The starting design is an 82-residue helical minibinder, modelled against a START-like domain-containing protein from Bacteroidota. Every structure and outcome described here is a prediction, and none rests on a binding measurement.

Target sequence: MDRKKFKVEFLFRASPKIVYSFLSTPDNLTRWFCDDCNLVDGQFSFDWEGNEEIAFLLESQEDSYLRLQWEDFPDEYLEYKMSRSEVTAETILEITAFCDEDEVEEEKDFWATQMESLRRAMGG

Starting design: SILEYTKRLTRELLEERFGPEVRPSKFMRYNRFVRLVRQVILEGGPLVESFRRLLAIVLRRFRGEFREVLIRVVEIVIAKLQ

Predicted complex (target, then binder):
Amino acid sequence: MDRKKFKVEFLFRASPKIVYSFLSTPDNLTRWFCDDCNLVDGQFSFDWEGNEEIAFLLESQEDSYLRLQWEDFPDEYLEYKMSRSEVTAETILEITAFCDEDEVEEEKDFWATQMESLRRAMGG
Amino acid sequence: SILEYTKRLTRELLEERFGPEVRPSKFMRYNRFVRLVRQVILEGGPLVESFRRLLAIVLRRFRGEFREVLIRVVEIVIAKLQ
């Protein structure tokens, strides 16, 4: 079974600058994404209940773009892309990630749950 | 396939242990586990030995109640393969 790249989009009232800060800084990441986080020389360490995951910050553009490569599986990445809607002035966050082909719909539901947590952490 | 069996069993036992509500940390660790299962199968050799290697990895790389679920998964799969 192949690993499939998929994309999901979400809308936030918060500006791209605020959304970017919640995706890129350890202090903000621990409010919604993980239990503990460190970033040293482009290397993230995320912790969940003592379970550590390492990712390399491959590429970033302030307030608009982040791509993280997983240490254990370097062919897979987590990518965030941010822009403003021309119609509503909301922030559009596009997430690119990977999963098994038969799990894409469940992974999208997972990201929807994660994005609700992010929304709450940012204040609505 | 043994990969599909392992994935279904893992999801069932995680739901049994933690309930049907999806927690952010569960999905990150589940995906890591799935990648490890793929890796040990791809390394080749008898599947029983692959899953024994996987058990050693689980004991080293995972913690807490999540680890306990994964241990149970791997032991059930090993038993099925024997």
């Amino acid at each position: 079974m192949d690993r499939k790249k998929f994309k999901v989009e979400f809308l936030f009232r918060a500006s791209p600058k605020i959304v970017y800060s919640f995706l890129s800084t350890p202090d903000n990441l621990t409010r919604w994404f993980c239990d503990d986080c460190n970033l040293v020389d482009g290397q993230f360490s995320f912790d969940w209940e003592g379970n550590e995951e390492i990712a390399f910050l491959l590429e970033s553009q302030e307030d608009s773009y982040l791509r993280l490569q997983w240490e254990d599986f370097p062919d897979e990445y987590l990518e965030y892309k941010m822009s403003r809607s021309e119609v509503t002035a909301e922030t559009i966050l596009e997430i690119t990630a990977f999963c098994d082909e038969d799990e894409v719909e469940e992974e999208k539901d997972f990201w929807a749950t994660q994005m609700e947590s992010l929304r709450r952490a940012m204040g609505g | 396939s043994i990969l599909e069996y392992t994935k279904r069993l893992t999801r069932e036992l995680l739901e049994e242990r933690f309930g049907p509500e999806v927690r952010p940390s569960k999905f990150m660790r589940y995906n890591r586990f799935v990648r490890l299962v793929r890796q040990v199968i791809l390394e080749g050799g008898p599947l029983v030995e692959s899953f024994r290697r996987l058990l050693a990895i689980v004991l080293r790389r995972f913690r807490g109640e999540f680890r306990e679920v994964l241990i149970r998964v791997v032991e059930i799969v090993i038993a099925k393969l024997q």

The binder's second helix makes most of the contact. Its P24, F27 and M28 gather around the target's F110, while its R29, R32, R35 and R38 pair with acidic side chains. From the first helix, K7 and R11 reach an acidic stretch of the target running from D100 to E106. Binder R61, in the third helix, and R63, in the loop after it, touch target loops.

Each round alters the current lead, meaning the best design so far, which at first is the starting design.

## Round 1: positions 28 and 63

Problem: Binder M28 rests against target F33, W48, F110 and W111, while binder R63 touches target G50 and forms a backbone hydrogen bond to N51. What follows from M to F at position 28, with R to K at position 63?

Solution: The prediction holds level, and the current lead stays. F28 keeps methionine's neighbours and adds target W70; K63 keeps the backbone bond but leaves G50. The aromatic patch appears to accept either hydrophobic side chain.

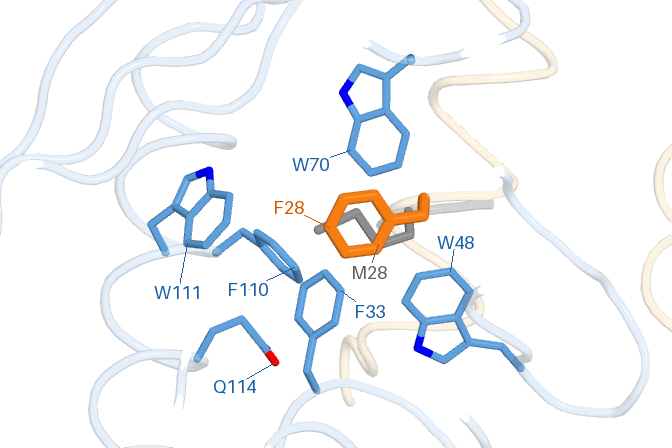
M to F at position 28 near target F33, W48, W70 and F110, with the old side chain gray, the new one orange and target residues blue. Dashes in these pictures mark polar contacts in a single prediction; the description keeps to bonds found in a majority of the models.

## Round 2: positions 30 and 63

Problem: Binder Y30 lies against target E103 and hydrogen-bonds to it, and binder R63 meets target G50 and N51. How does the design fare with Y to T at position 30 and R to A at position 63?

Solution: It ranks about the same, so neither change is kept. T30 has no lasting contact, while A63 still bonds to N51 through its backbone. Neither original side chain seems essential.

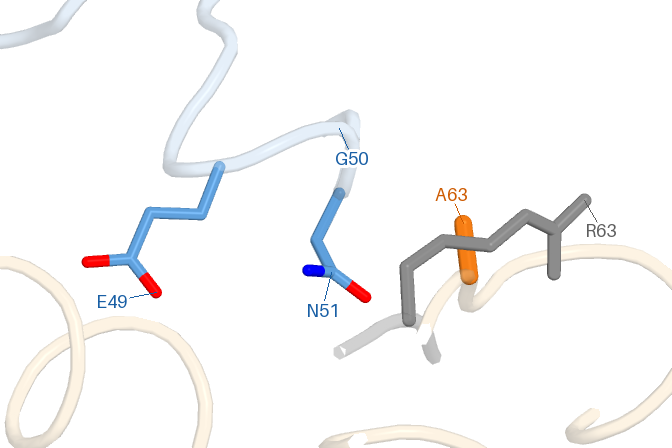
R to A at position 63, beside target E49, G50 and N51.

## Round 3: position 7

Problem: Binder K7 forms salt bridges with target D100, D102 and E103. What does K to H at position 7 do?

Solution: The result is a predicted loss, and K7 stays. The variant cannot be placed reliably on the target. Histidine is shorter than lysine and mostly uncharged at neutral pH, so it probably serves this acidic cluster poorly.

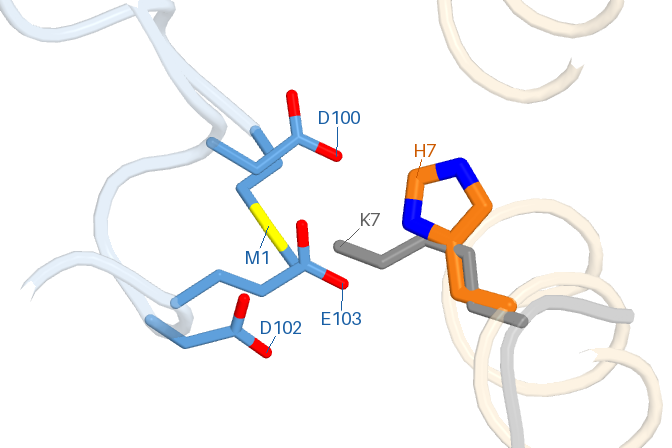
K to H at position 7, with target D100, D102 and E103.

## Round 4: positions 27 and 62

Problem: Binder F27 lies along E106, E107 and F110 on a target helix, whereas binder F62 only grazes target N51. What comes of F to I at position 27 plus F to W at position 62?

Solution: The pair brings a predicted loss and is dropped. No dependable binding arrangement emerges. Branched isoleucine may fit the helix surface less well than a flat ring, but the bulkier tryptophan could also be responsible.

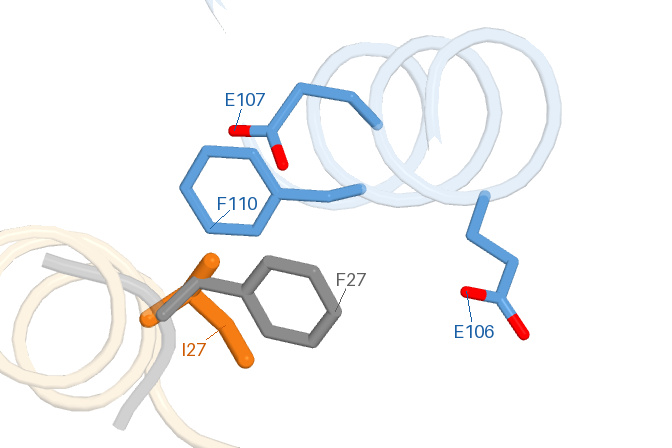
F to I at position 27, with target E106, E107 and F110.

## Round 5: positions 24 and 61

Problem: Binder P24 touches target F110 and Q114, and binder R61 pairs with target D72. What is the effect of P to S at position 24 and R to H at position 61?

Solution: A loss is predicted, leaving the current lead in place. The variant's position on the target is uncertain. Giving up a nonpolar contact, a salt bridge or both could explain the result.

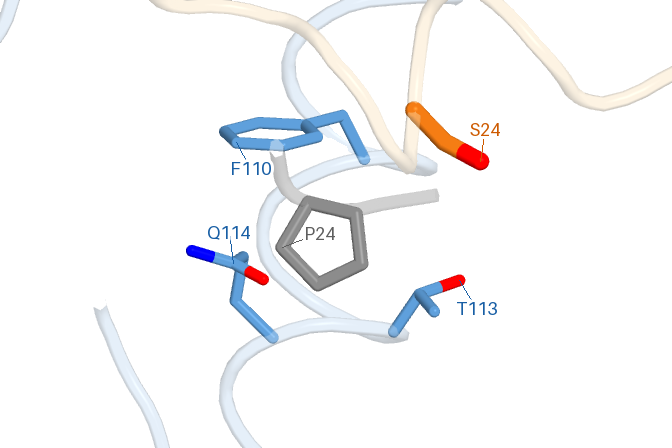
P to S at position 24, with the variant laid onto the earlier design's pose near target F110, T113 and Q114.

## Round 6: positions 27 and 29

Problem: Binder F27 covers target E106, E107 and F110; binder R29 pairs with target E49 and touches N51. What happens with F to A at position 27 and R to K at position 29?

Solution: This is a predicted loss, and both changes are discarded. The modelled complex is too uncertain to read. Since lysine preserves the charge, removing the ring is the likelier cause, though this round cannot separate them.

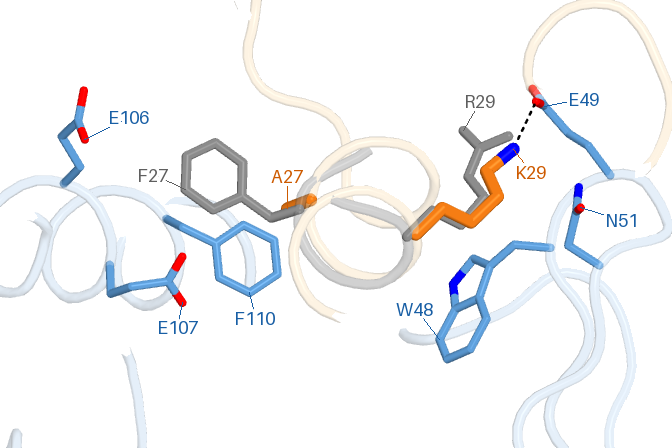
R to K at position 29 and F to A at position 27, with target E49, N51, E107 and F110.

## Round 7: positions 3 and 32

Problem: Binder L3 has no stable contact. Binder R32 bonds to the backbone of target E52, leans on E53 and pairs with D72. Where do L to Y at position 3 and R to F at position 32 leave the design?

Solution: They give a large predicted gain, and this variant becomes the current lead. Y3 rests on target M1 and D100, hydrogen-bonding to the latter. F32 settles among target W48, E53, W70 and F73, a largely aromatic site that plausibly prefers a ring to a charge. Either change, or both, may supply the gain.

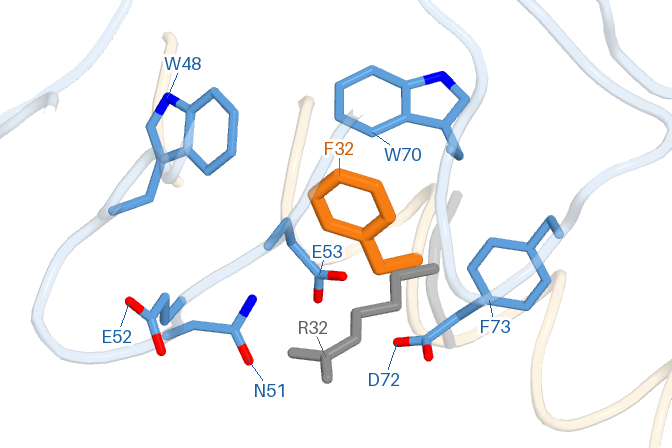
R to F at position 32, among target W48, E53, W70, D72 and F73.

## Round 8: position 38

Problem: Binder R38 hydrogen-bonds to the backbone of target M1 and lies against target R3. How does R to Y at position 38 compare?

Solution: It comes out as a predicted loss, so R38 remains. Tyrosine keeps the bond to M1 but no longer rests on R3. Arginine's flexible reach, or its charge near an acidic surface, may matter.

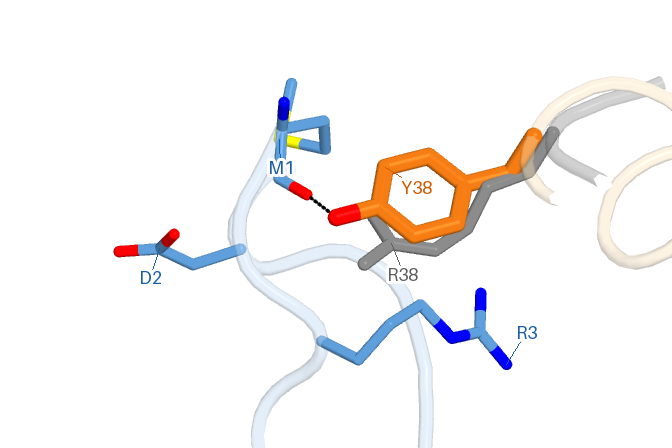
R to Y at position 38, beside target M1, D2 and R3.

## Round 9: position 3

Problem: Binder Y3 sits against target M1 and hydrogen-bonds to D100. What results from Y to K at position 3?

Solution: The change produces a predicted loss and is not kept. K3 forms a salt bridge with D100 but gives up the ring's close fit against M1 and D100. Covering this surface seems worth more than matching its charge.

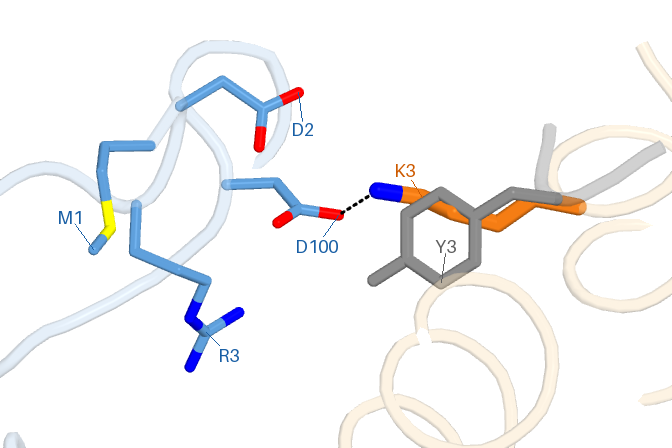
Y to K at position 3, near target M1 and D100.

## Round 10: position 35

Problem: Binder R35 sits near the like-charged target R3, touches F73, pairs with E76 and bonds to the backbone of F98. What does R to F at position 35 bring?

Solution: A large predicted loss follows, and R35 stays. Phenylalanine retains only the F73 contact. The site probably needs a positive partner for target E76, despite the nearby R3.

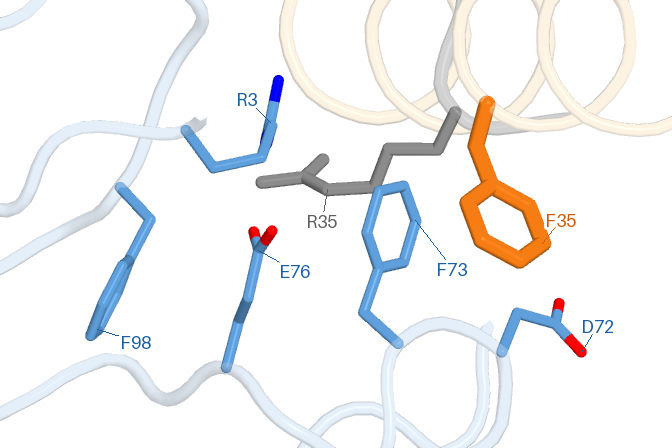
R to F at position 35, with target R3, F73, E76 and F98.

## Round 11: position 27

Problem: In the current lead, binder F27 rests on target E107 and F110. How does F to D at position 27 turn out?

Solution: Aspartate gives a predicted loss and is set aside. D27 makes no persistent contact. It offers F110 little surface and is likely repelled by E107.

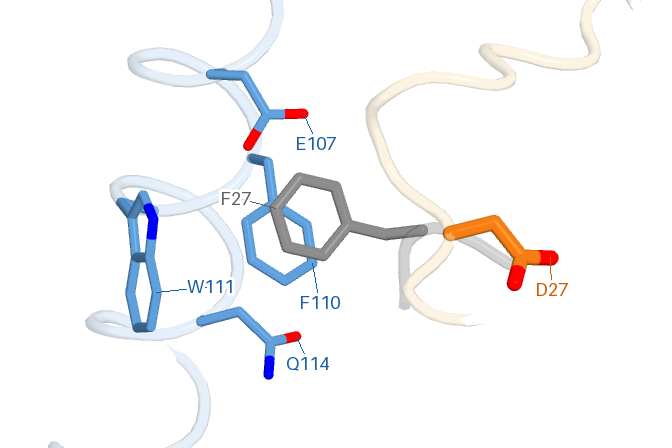
F to D at position 27, near target E107 and F110.

## Round 12: positions 30 and 63

Problem: Binder Y30 hydrogen-bonds to target E103, and binder R63 touches target G50. What follows Y to E at position 30 with R to K at position 63?

Solution: Neither gain nor loss is evident in the prediction, so the current lead stands. E30 has no steady partner, and K63 makes a backbone bond to target N51. As in round 2, both positions look tolerant.

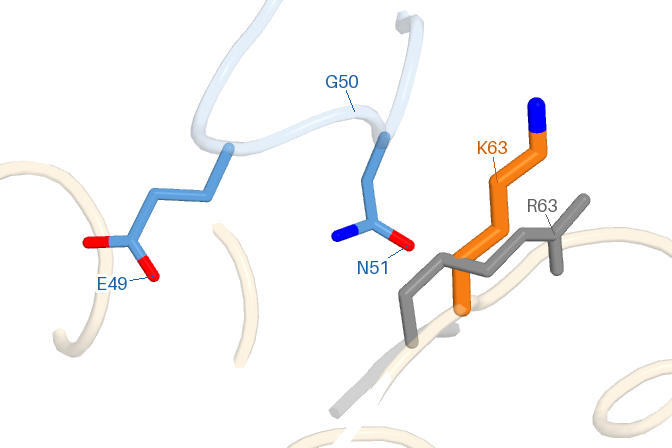
R to K at position 63, beside target E49, G50 and N51.

## Round 13: position 32

Problem: Binder F32 sits among target W48, E53, W70 and F73. What does adding a hydroxyl, through F to Y at position 32, do?

Solution: The two are predicted to be about even, and F32 is retained. Y32 keeps E53 and F73, trading W48 and W70 for contact and a hydrogen bond with target D72. The exchanges may roughly cancel.

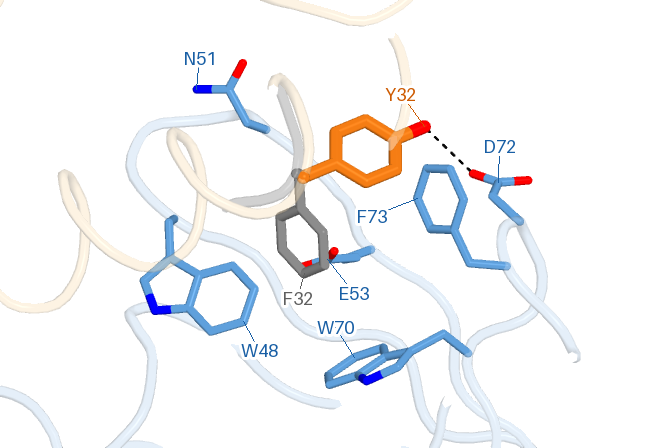
F to Y at position 32, among target W48, E53, W70, D72 and F73.

## Round 14: positions 27 and 61

Problem: Binder F27 lies on target E107 and F110, while binder R61 now pairs with target E53 and D72. What comes of F to H at position 27 and R to K at position 61?

Solution: The predicted gain is large, and both changes enter the current lead. H27 preserves the ring's contacts and adds a hydrogen bond to E107. K61 keeps the salt bridges and adds a backbone bond to target N51, and binder Q39 now bonds to the backbone of target D72. A polar ring plausibly suits the partly acidic, partly aromatic surface facing position 27, but the credit cannot be divided between the changes.

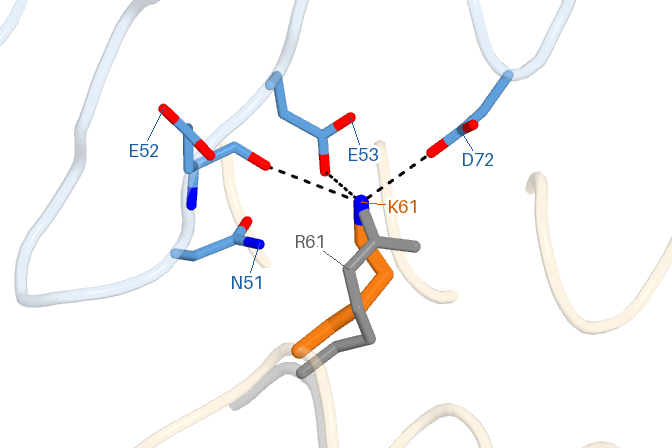
R to K at position 61, with target N51, E52, E53 and D72.

## Round 15: positions 22 and 29

Problem: Binder V22 just brushes target F110. Binder R29 lies against target W48, E49 and N51, forming a salt bridge with E49. How do V to S at position 22 and R to N at position 29 fare?

Solution: The prediction scarcely moves, and neither is adopted. S22 remains at the margin. N29 still touches N51 and bonds to the backbone of W48, which may offset the missing salt bridge.

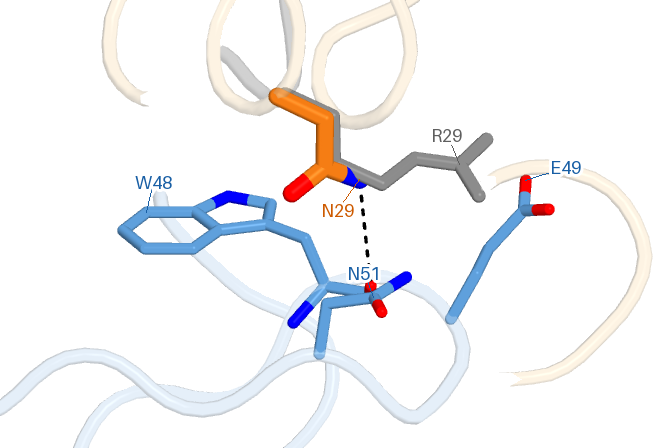
R to N at position 29, beside target W48, E49 and N51.

## Round 16: position 36

Problem: Binder L36 touches target F73. What is the effect of L to Y at position 36?

Solution: Tyrosine delivers a predicted gain and joins the current lead. Y36 keeps F73 and also lies against target E53 and D72, hydrogen-bonding to both. Its advantage probably comes from combining a ring with a hydroxyl that reaches acids leucine cannot engage.

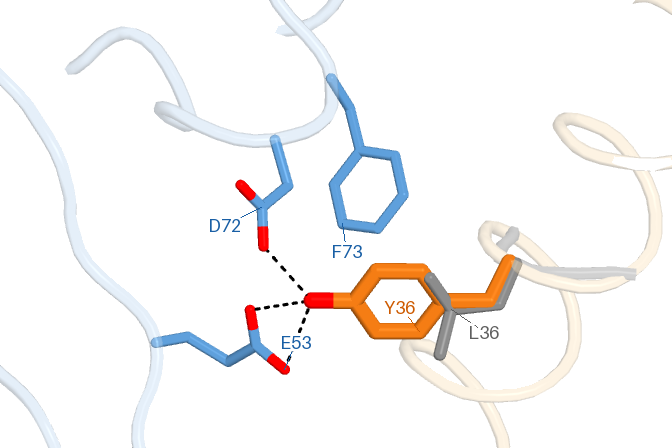
L to Y at position 36, with target E53, D72 and F73.

## Round 17: position 25

Problem: Binder S25 touches and hydrogen-bonds to target E49. What happens with S to R at position 25?

Solution: No real difference is predicted, so S25 stays. R25 stretches across target C34, D35, W48 and E49, pairs with D35 and bonds to the backbones of F33 and C34. Elsewhere, binder P24 and R35 lose their links to target F110 and F98, respectively. The contacts alone do not explain the tie.

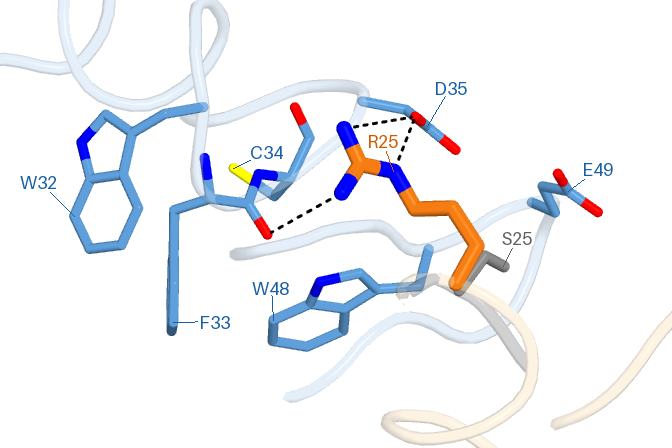
S to R at position 25, near target F33, C34, D35, W48 and E49.

## Round 18: positions 35 and 63

Problem: Binder R35 engages target F73, E76 and the backbone of F98, and binder R63 touches target G50. What results from R to K at position 35 with R to L at position 63?

Solution: The predicted standing is much the same, and the current lead is unchanged. L63 still touches G50. K35 loses the F98 bond but keeps F73 and the E76 salt bridge. Read alongside round 10, this suggests that charge matters more here than the backbone bond.

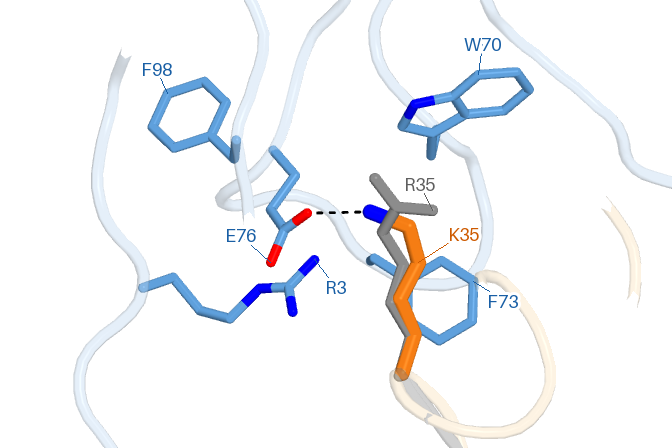
R to K at position 35, with target R3, F73, E76 and F98.

## What the target favors

The best design overall comes from round 16 and shows a large predicted gain over the start, with a confidently modelled interface. It carries L to Y at position 3, F to H at position 27, R to F at position 32, L to Y at position 36 and R to K at position 61.

Final design: SIYEYTKRLTRELLEERFGPEVRPSKHMRYNFFVRYVRQVILEGGPLVESFRRLLAIVLRKFRGEFREVLIRVVEIVIAKLQ

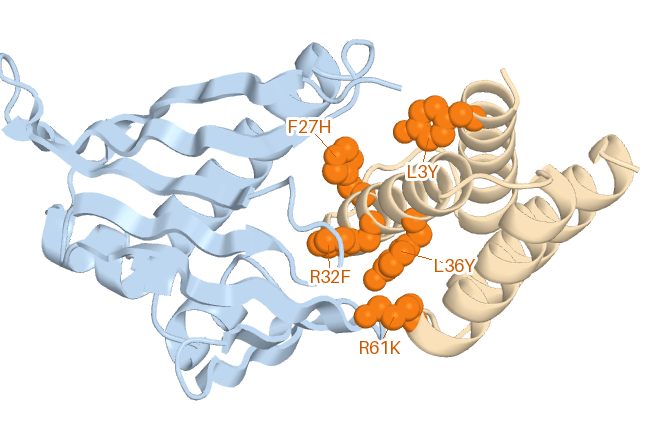
The final complex, with the target pale blue, the binder pale orange and side chains that differ from the start as orange spheres.

The predictions favor a second helix that presents rings where the target mixes aromatic and acidic residues. Binder position 32 takes phenylalanine or tyrosine near target E53 and F73, and position 36 prefers tyrosine to leucine. Position 27 appears to suit a flat ring against target E107 and F110, with histidine in the best design, though it is tested only alongside K61. Methionine or phenylalanine serves at position 28. On the first helix, tyrosine at position 3 covers target M1 and D100.

Around this core, the predictions favor positive binder side chains: lysine at 7, arginine or lysine at 35, arginine at 38 and, less certainly, lysine at 61. Binder positions 22, 25, 29, 30 and 63 look more permissive.

They disfavor an acid at binder position 27, and possibly small or branched residues there, as well as histidine at 7, lysine at 3, tyrosine at 38 and especially phenylalanine at 35. A ring seems to help where the target offers a surface to receive it, and to hurt where it displaces a well-placed charge.